The starting design was an antibody Fv set against Acel_0486, a UPF0235 protein from Acidothermus cellulolyticus. No experimental measurements were used, so every structure and binding effect here is a computational prediction. Residues are numbered sequentially along each chain.

Target: MRLVIHVRPGSSRATVGGSHNGALIVAVREPAEHGRATDAALAAVAQAFGVPKSQVRLVSGATSRRKIIDVIDGDPVRLAELLAR

Starting design: VH: EVQLQESGPSLVKPSQTLSLTCSVTGDDDSDDYWSWIRKFPGNKLEYMGYIESDGGTVYHPSLKSRISITRDTSKNQHYLQLSSVTTEDTATYYCANDFLDYWGEGTLVTVSA VL: DIVLTQSPATLSVTPGDSVSLSCRASQSVEANLHWYQQKSHESPRLLIKYAKVRESGIPSRFSGSGSGTDFTLSINSVETEDFGMYFCQQNKQEPYTFGGGTKLEIK

Co-folded model of the target and the binder:
């Protein structure tokens, strides 16, 4: 399942939930440098969907806070719950 | 709220380059992806491509030799160029964001001699 | 390319009727199937995302179902403002594609 996330690097808490311009908000503690926030965001999404880390892949937006990702076997019902937070 | 508006000429001659501008307002820091879509006579929609925040592009394979999508983040604008147009490129052109939840008003471009 | 086939092409109804619009994909798009409404002289409006998730501000009479290749948009008790074109769209795989549309018109 492809979806758009909005990554908030350097947050005091790691969270997945809420929406920003249609994108799922993914807050991570890691700073926006050398893909650290991106790697943390993919891991956080995997945990939020209950899928292995290897099933969450970056499609585009390596240097952007707004990223297109693929969540293999991602549940759209779970996504709806996360977006509504 | 994000708002998009297309602008450019409404009439283009065959073999020329179609050039359109999308102006984005209400977005205070755009990491967004920007898309171009066109609607042909007869209600057929075609997704033309998108541009990433870093300038990377993805194009419909049938258009790849003729299409260019570019952006100017300082002006909050992105641009469509379609070269070597024919009457088959007559359509209403829309700009939109990446997941197509925000659309411009659309602009009709007619290609005729 | 993933072909999306919408049926019926035209659906004539009286306000208050309940209707279902079909979208069938030529191969699985998982849940990456989205529904749009387009009224005359307007831009498309996102109704349903990820097959089932109603967009903010969309009335509860709109609902979506399906996954994989077979998808349905349901409108419970059609209102006069609902008449227009309805398109499905997939973003599972480039090139992203639209269905041919269903026209919902007054009987």
């Amino acid at each position: 399942m492809r979806l758009v996330i909005h990554v908030r690097p350097g947050s005091s808490r790691a969270t997945v939930g809420g929406s920003h311009n249609g994108a799922l908000i993914v807050a991570v503690r890691e700073p926006a440098e050398h893909g650290r926030a991106t790697d943390a965001a993919l891991a956080a999404v995997a945990q939020a969907f209950g899928v292995p880390k290897s099933q969450v892949r970056l499609v585009s937006g390596a240097t952007s806070r707004r990223k297109i990702i693929d969540v293999i076997d991602g549940d759209p019902v779970r996504l709806a719950e996360l977006l509504a937070r | 709220e994000v708002q998009l508006q297309e602008s450019g000429p409404s009439l283009v001659k065959p073999s020329q380059t179609l050039s359109l501008t999308c102006s984005v307002t209400g977005d205070d820091d755009s990491d967004d992806y920007w898309s171009w879509i066109r609607k042909f006579p007869g209600n057929k929609l075609e997704y033309m491509g998108y541009i990433e925040s870093d300038g990377g592009t993805v194009y419909h394979p049938s258009l790849k030799s003729r299409i260019s999508i570019t952006r100017d983040t300082s002006k909050n604008q992105h641009y469509l160029q379609l070269s070597s147009v024919t009457t088959e490129d007559t359509a209403t052109y829309y700009c939109a964001n990446d997941f197509l939840d925000y659309w411009g008003e659309g602009t009709l471009v007619t290609v005729s001699a | 390319d993933i072909v999306l086939t919408q049926s019926p092409a035209t659906l004539s109804v009286t306000p208050g009727d309940s209707v279902s619009l079909s979208c069938r994909a030529s191969q699985s798009v998982e849940a990456n199937l989205h529904w749009y409404q387009q009224k005359s002289h307007e831009s498309p409006r996102l109704l349903i995302k990820y097959a089932k998730v109603r967009e903010s501000g969309i009335p509860s009479r709109f609902s979506g179902s399906g996954s994989g290749t077979d998808f349905t948009l349901s409108i419970n008790s059609v209102e006069t403002e609902d008449f227009g074109m309805y398109f499905c769209q997939q973003n599972k795989q480039e090139p992203y594609t639209f269905g041919g549309g269903t026209k919902l018109e007054i009987k």

The heavy chain sat along the target's strand and loop from S60 to I68, where heavy D32 and D98 formed salt bridges with R66. The light chain covered the target's N-terminal strand and a nearby helix. Light N32, K92, E94 and Y96 surrounded target R2, while light Y50 lay against target M1, L3 and L79.

Each trial was compared with the template, the best design up to that point.

## Trial 1: heavy F99S/light Y96H

Heavy F99, in CDR-H3, grazed target V4, and light Y96, in CDR-L3, hydrogen-bonded to target R2. The pair ranked far worse, with no reliable pose. Losing a hydrophobic side chain or shortening the reach toward R2 could each have been responsible.

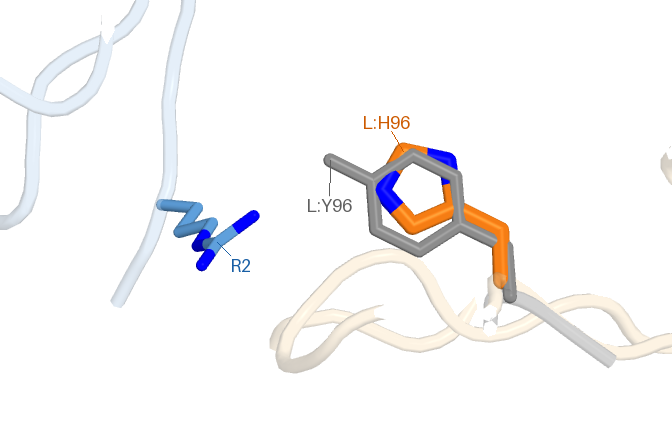
Light Y96H near target R2, overlaid on the template's pose, with the old side chain gray, the new one orange and target residues blue. Throughout, dashed lines are the polar contacts of just the one model drawn; only those that persist from model to model count as bonds in the text.

## Trial 2: heavy D31K/D32S

In CDR-H1, D31 hydrogen-bonded to target S64 and the R65 backbone, and D32 paired with target R66. Computed binding was about unchanged. K31 found no steady partner and S32 only brushed the target, but heavy D27 gained a hydrogen bond to target N21, perhaps compensating.

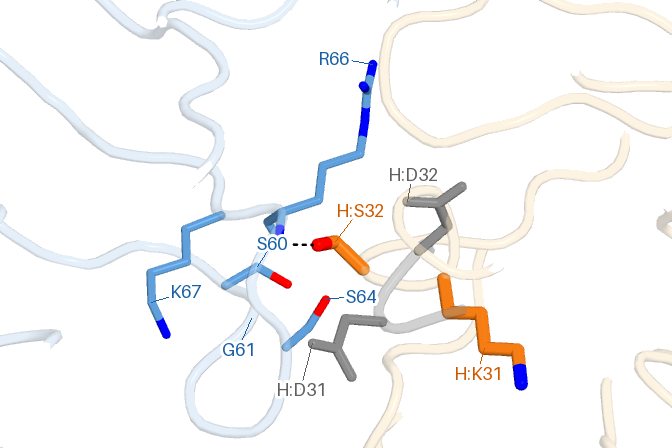
Heavy D31K/D32S near target S64 and R66, with the old binder overlaid on the new pose.

## Trial 3: heavy D31Q/light Y50G

Heavy D31 lay against target R65, and light Y50, in CDR-L2, covered target M1, L3 and L79. The combination was computed to be strongly unfavorable and gave no dependable pose. Disturbing that hydrophobic contact was a plausible cause, though the mutations were not separated.

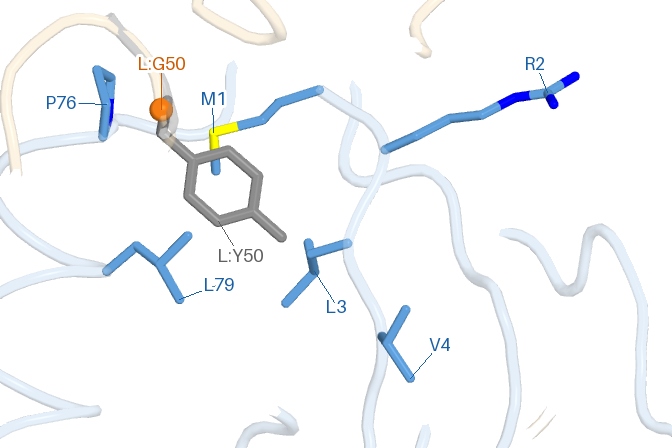
Light Y50G near target M1, L3 and L79, overlaid on the template's pose.

## Trial 4: light Y50F

This mutation removed only the hydroxyl from the same tyrosine. The design ranked far worse, again without a trustworthy pose. The template's contacts did not explain this, but an aromatic ring alone was apparently insufficient.

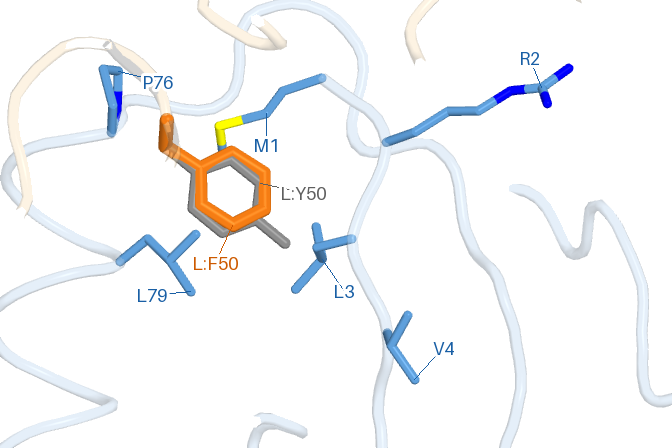
Light Y50F near target M1, L3 and L79, overlaid on the template's pose.

## Trial 5: heavy Y33N/light K92R

Heavy Y33 rested on target S60 and I68 and hydrogen-bonded to S60, G61 and R66. Light K92, in CDR-L3, made a backbone hydrogen bond to target R2. The pair came out ahead in the prediction and became the template.

N33 only skimmed R66. R92 kept the backbone bond and added a salt bridge to target D70, despite lying near the positive R2. That bridge may have outweighed the lost tyrosine contacts, but neither mutation was tested alone.

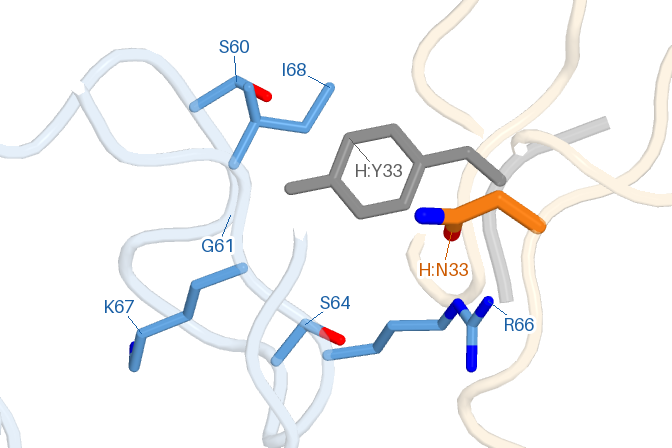
Heavy Y33N near target S60, G61, R66 and I68.

## Trial 6: heavy D32G/light N32F

Heavy D32 now engaged target N21 as well as R66, while light N32, in CDR-L1, hydrogen-bonded to the target's R2 backbone. Computed binding fell sharply, and the pose became uncertain. Since heavy D32 had been replaceable in trial 2, suspicion fell on the bulky phenylalanine, although glycine could have loosened CDR-H1.

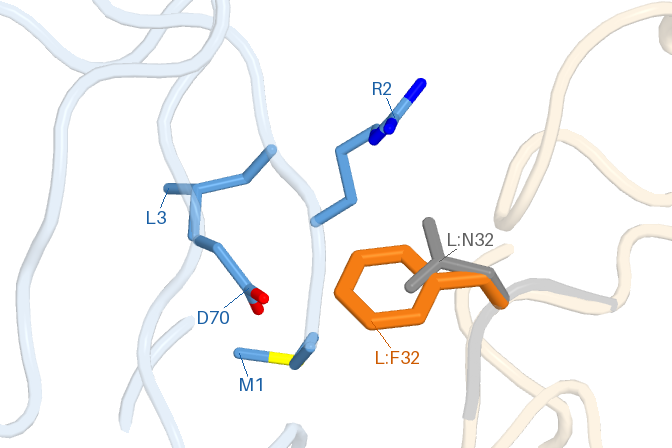
Light N32F near target M1, R2 and L3, overlaid on the template's pose.

## Trial 7: light E30R

Light E30, in CDR-L1, hydrogen-bonded to the target's M1 backbone but sat near the like-charged D70. Reversing its charge ranked worse. R30 merely grazed target I72 and D73 and formed no bridge to D70, so the lost M1 bond probably mattered more than any relieved repulsion.

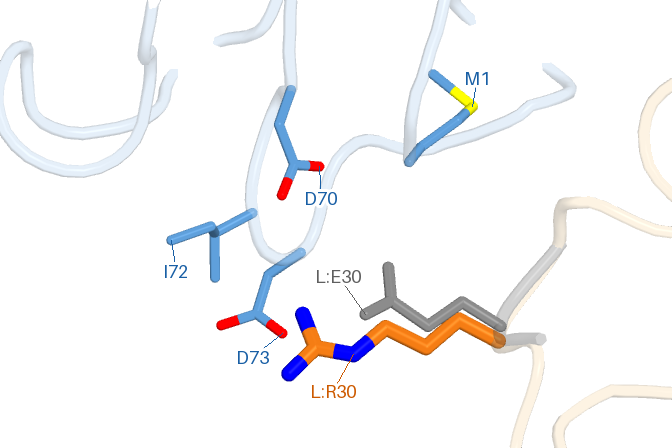
Light E30R near target M1, D70, I72 and D73.

## Trial 8: heavy Y102N

Heavy Y102, at the end of CDR-H3, leaned on target N21. The prediction hardly moved. Asparagine made only marginal contact there, suggesting that the ring contributed little.

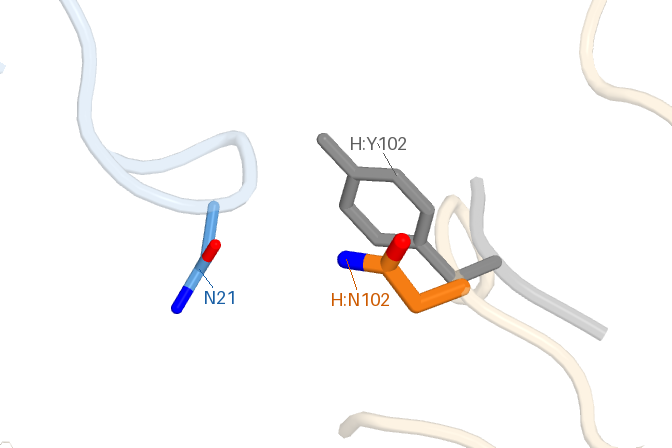
Heavy Y102N beside target N21.

## Trial 9: light V53I

Light V53, in CDR-L2, touched P76 and A80 on the target's helix. The variant ranked level with the template. Isoleucine contacted L79 and A80 instead, apparently trading one hydrophobic contact for another.

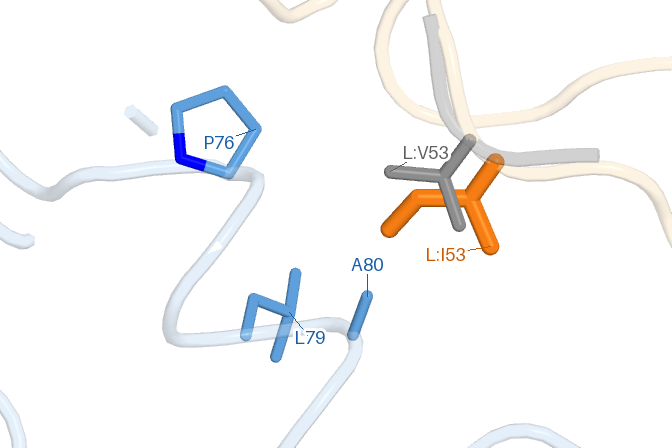
Light V53I near target P76, L79 and A80.

## Trial 10: heavy D28L/light E30R

Heavy D28, in CDR-H1, brushed target H20, and light E30 held the target's M1 backbone. This pair came out behind in the prediction. L28 found no stable contact and R30 again lacked the M1 bond, so E30R, already unfavorable alone, could account for the result.

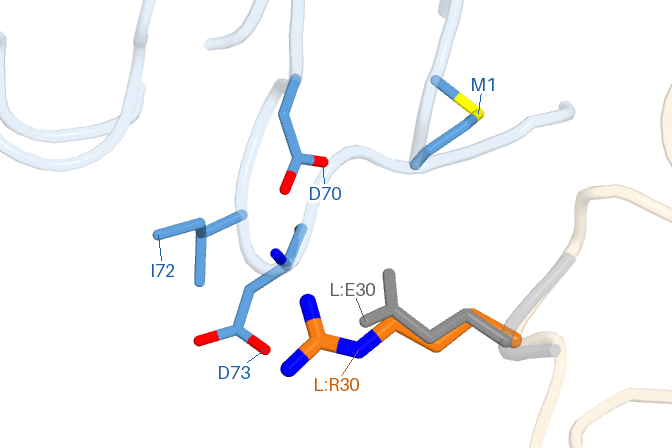
Light E30R near target M1, D70, I72 and D73.

## Trial 11: heavy D98S/light A31E

Heavy D98, in CDR-H3, formed a salt bridge with target R66, and light A31 nestled against target M1 and P76. Together the mutations ranked far worse and left no credible pose. Removing the bridge and putting a charge against nonpolar residues were both possible causes.

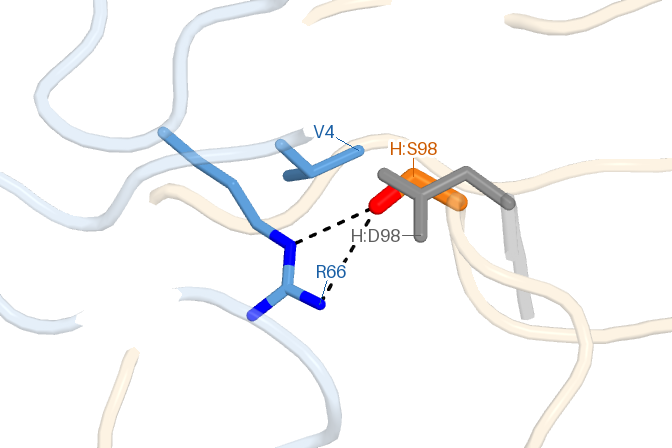
Heavy D98S near target V4 and R66.

## Trial 12: light E94N/Y96L

These CDR-L3 residues held target R2, E94 through a salt bridge and Y96 through a hydrogen bond. Computed binding went down. N94 scarcely reached R2 and L96 had no lasting contact, which suggested that the arginine needed its polar partners.

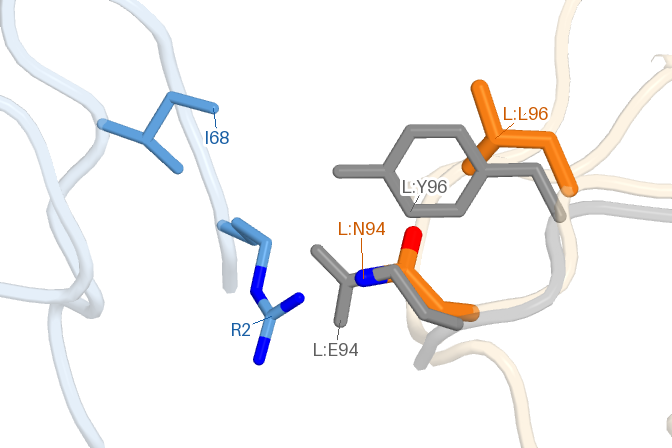
Light E94N/Y96L near target R2 and I68.

## Trial 13: heavy D27Q/light N91Y

Heavy D27 hydrogen-bonded to target N21, while light N91 lay just within reach of target R2. The change was computed to be unfavorable. Y91 packed against R2, but Q27 lost the N21 bond, and heavy D29 and D31 lost salt bridges to target R65. Those losses likely outweighed the new packing.

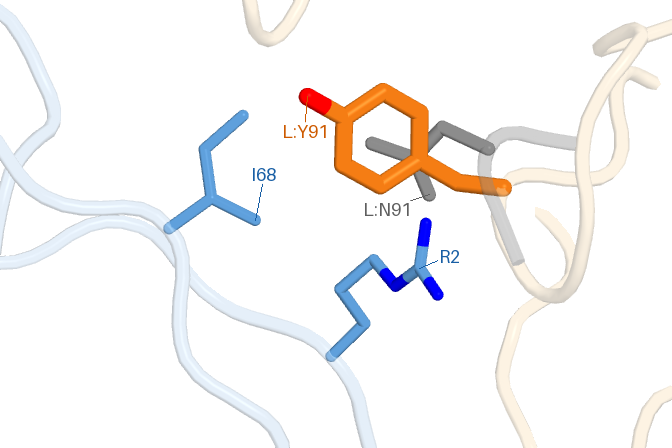
Light N91Y near target R2 and I68.

## Trial 14: heavy Y50F

Heavy Y50, in CDR-H2, lightly touched target S60 and I68. The design ranked about the same. F50 still grazed I68, and heavy D28 gained a hydrogen bond to target H20. Unlike the hydroxyl of light Y50, this one seemed dispensable.

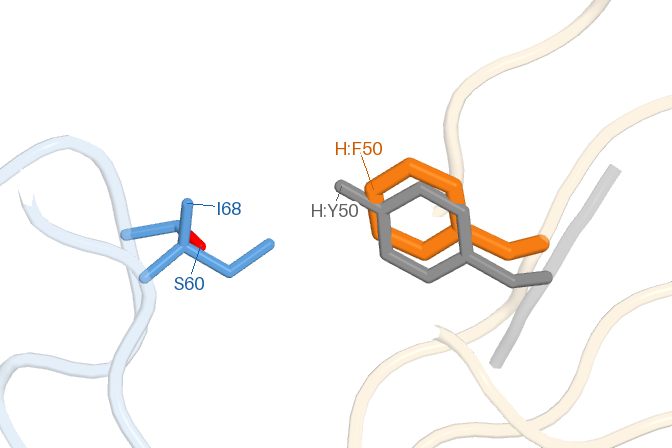
Heavy Y50F near target S60 and I68.

## Trial 15: heavy F99V

Heavy F99 still made only glancing contact with target V4. With valine, computed binding went up by a large margin, and this design became the template.

V99 packed against both V4 and G22 of the target. A compact, branched hydrophobic side chain probably fitted where the ring could not settle. Serine in trial 1 was also small, but it was polar and came with a second mutation.

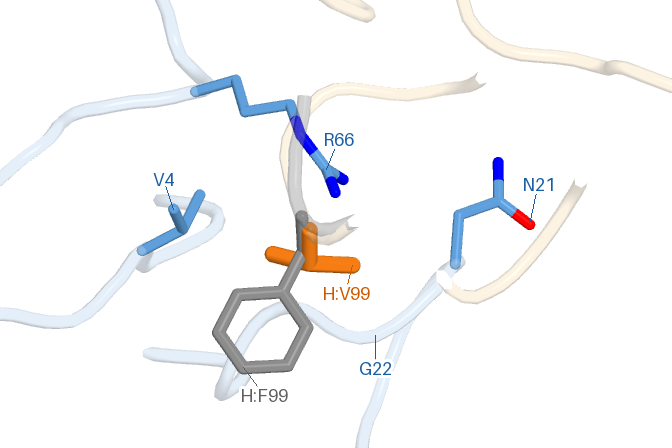
Heavy F99V near target V4, N21, G22 and R66.

## Trial 16: heavy D31N/light R92L

Heavy D31 formed a salt bridge with target R65 and a hydrogen bond to its backbone, and light R92 bridged to target D70. Neutralizing both ranked worse. N31 retained only faint contacts, while L92 kept just the backbone bond to target R2. The missing salt bridges were the likely cost.

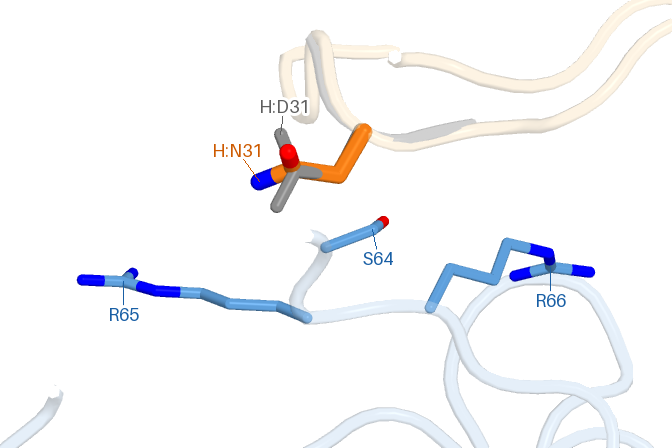
Heavy D31N near target S64, R65 and R66.

## Trial 17: heavy D31E

This mutation lengthened the acid paired with target R65. It made no real difference to the prediction. E31 preserved the R65 contacts and added a hydrogen bond to target S64, so either acid appeared to fit.

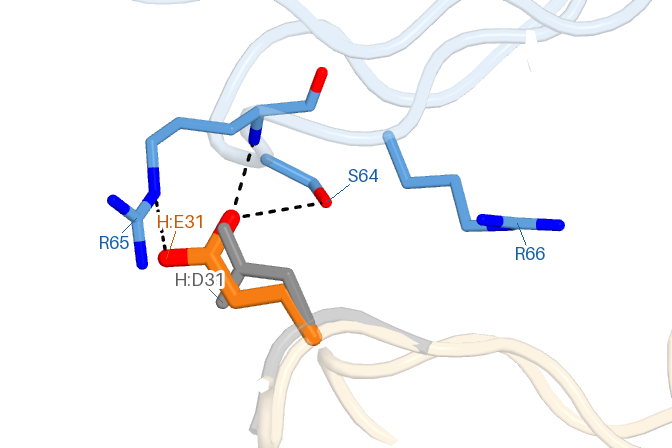
Heavy D31E near target S64, R65 and R66.

## Trial 18: light R92Y

Light R92 linked target D70 and R2. Tyrosine came out behind in the prediction. It made only passing contact with R2, losing both the backbone bond and the D70 bridge. As with leucine, the absence of a positive partner for D70 was a likely reason.

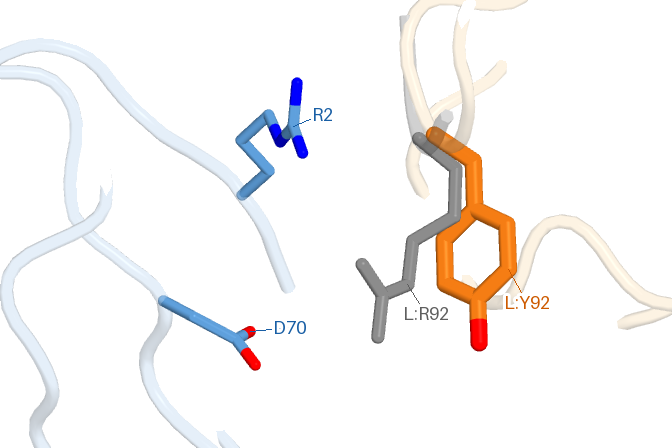
Light R92Y near target R2 and D70.

## What the predictions favor

The best design carried heavy Y33N/F99V and light K92R. It ranked far better than the start, with a confidently predicted interface.

Final design: VH: EVQLQESGPSLVKPSQTLSLTCSVTGDDDSDDNWSWIRKFPGNKLEYMGYIESDGGTVYHPSLKSRISITRDTSKNQHYLQLSSVTTEDTATYYCANDVLDYWGEGTLVTVSA VL: DIVLTQSPATLSVTPGDSVSLSCRASQSVEANLHWYQQKSHESPRLLIKYAKVRESGIPSRFSGSGSGTDFTLSINSVETEDFGMYFCQQNRQEPYTFGGGTKLEIK

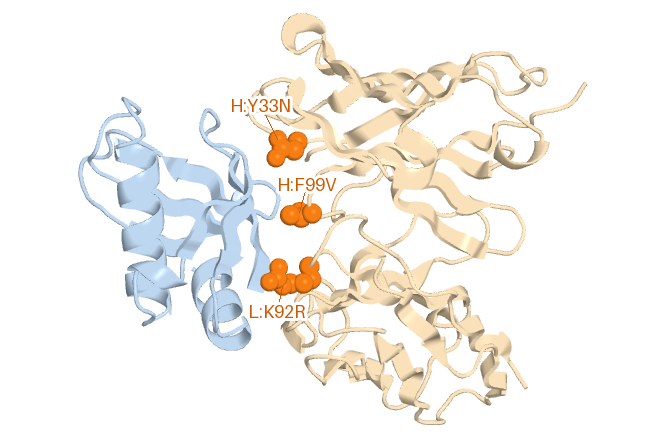
The whole final complex, with the target pale blue, the binder pale orange and side chains that differ from the start as orange spheres.

The predictions favor a compact hydrophobic residue at heavy 99 against target V4 and G22, the clearest gain from a single mutation. They also favor tyrosine at light 50 over target M1, L3 and L79, arginine at light 92 facing target D70, and glutamate at light 30 holding the M1 backbone.

Evidence from paired mutations was less direct. It supports keeping light N32, E94 and Y96 around target R2, a small nonpolar residue at light 31, and heavy D98 opposite target R66. Acids in CDR-H1 suited target R65, though heavy 31 and 32 tolerated replacement early on. Heavy 50, heavy 102 and light 53 also accepted the substitutions tried.

The changes to avoid, on these predictions, are replacing light Y50 even with phenylalanine, putting arginine at light 30, removing the charge at light 92, and stripping target R2 of its polar partners.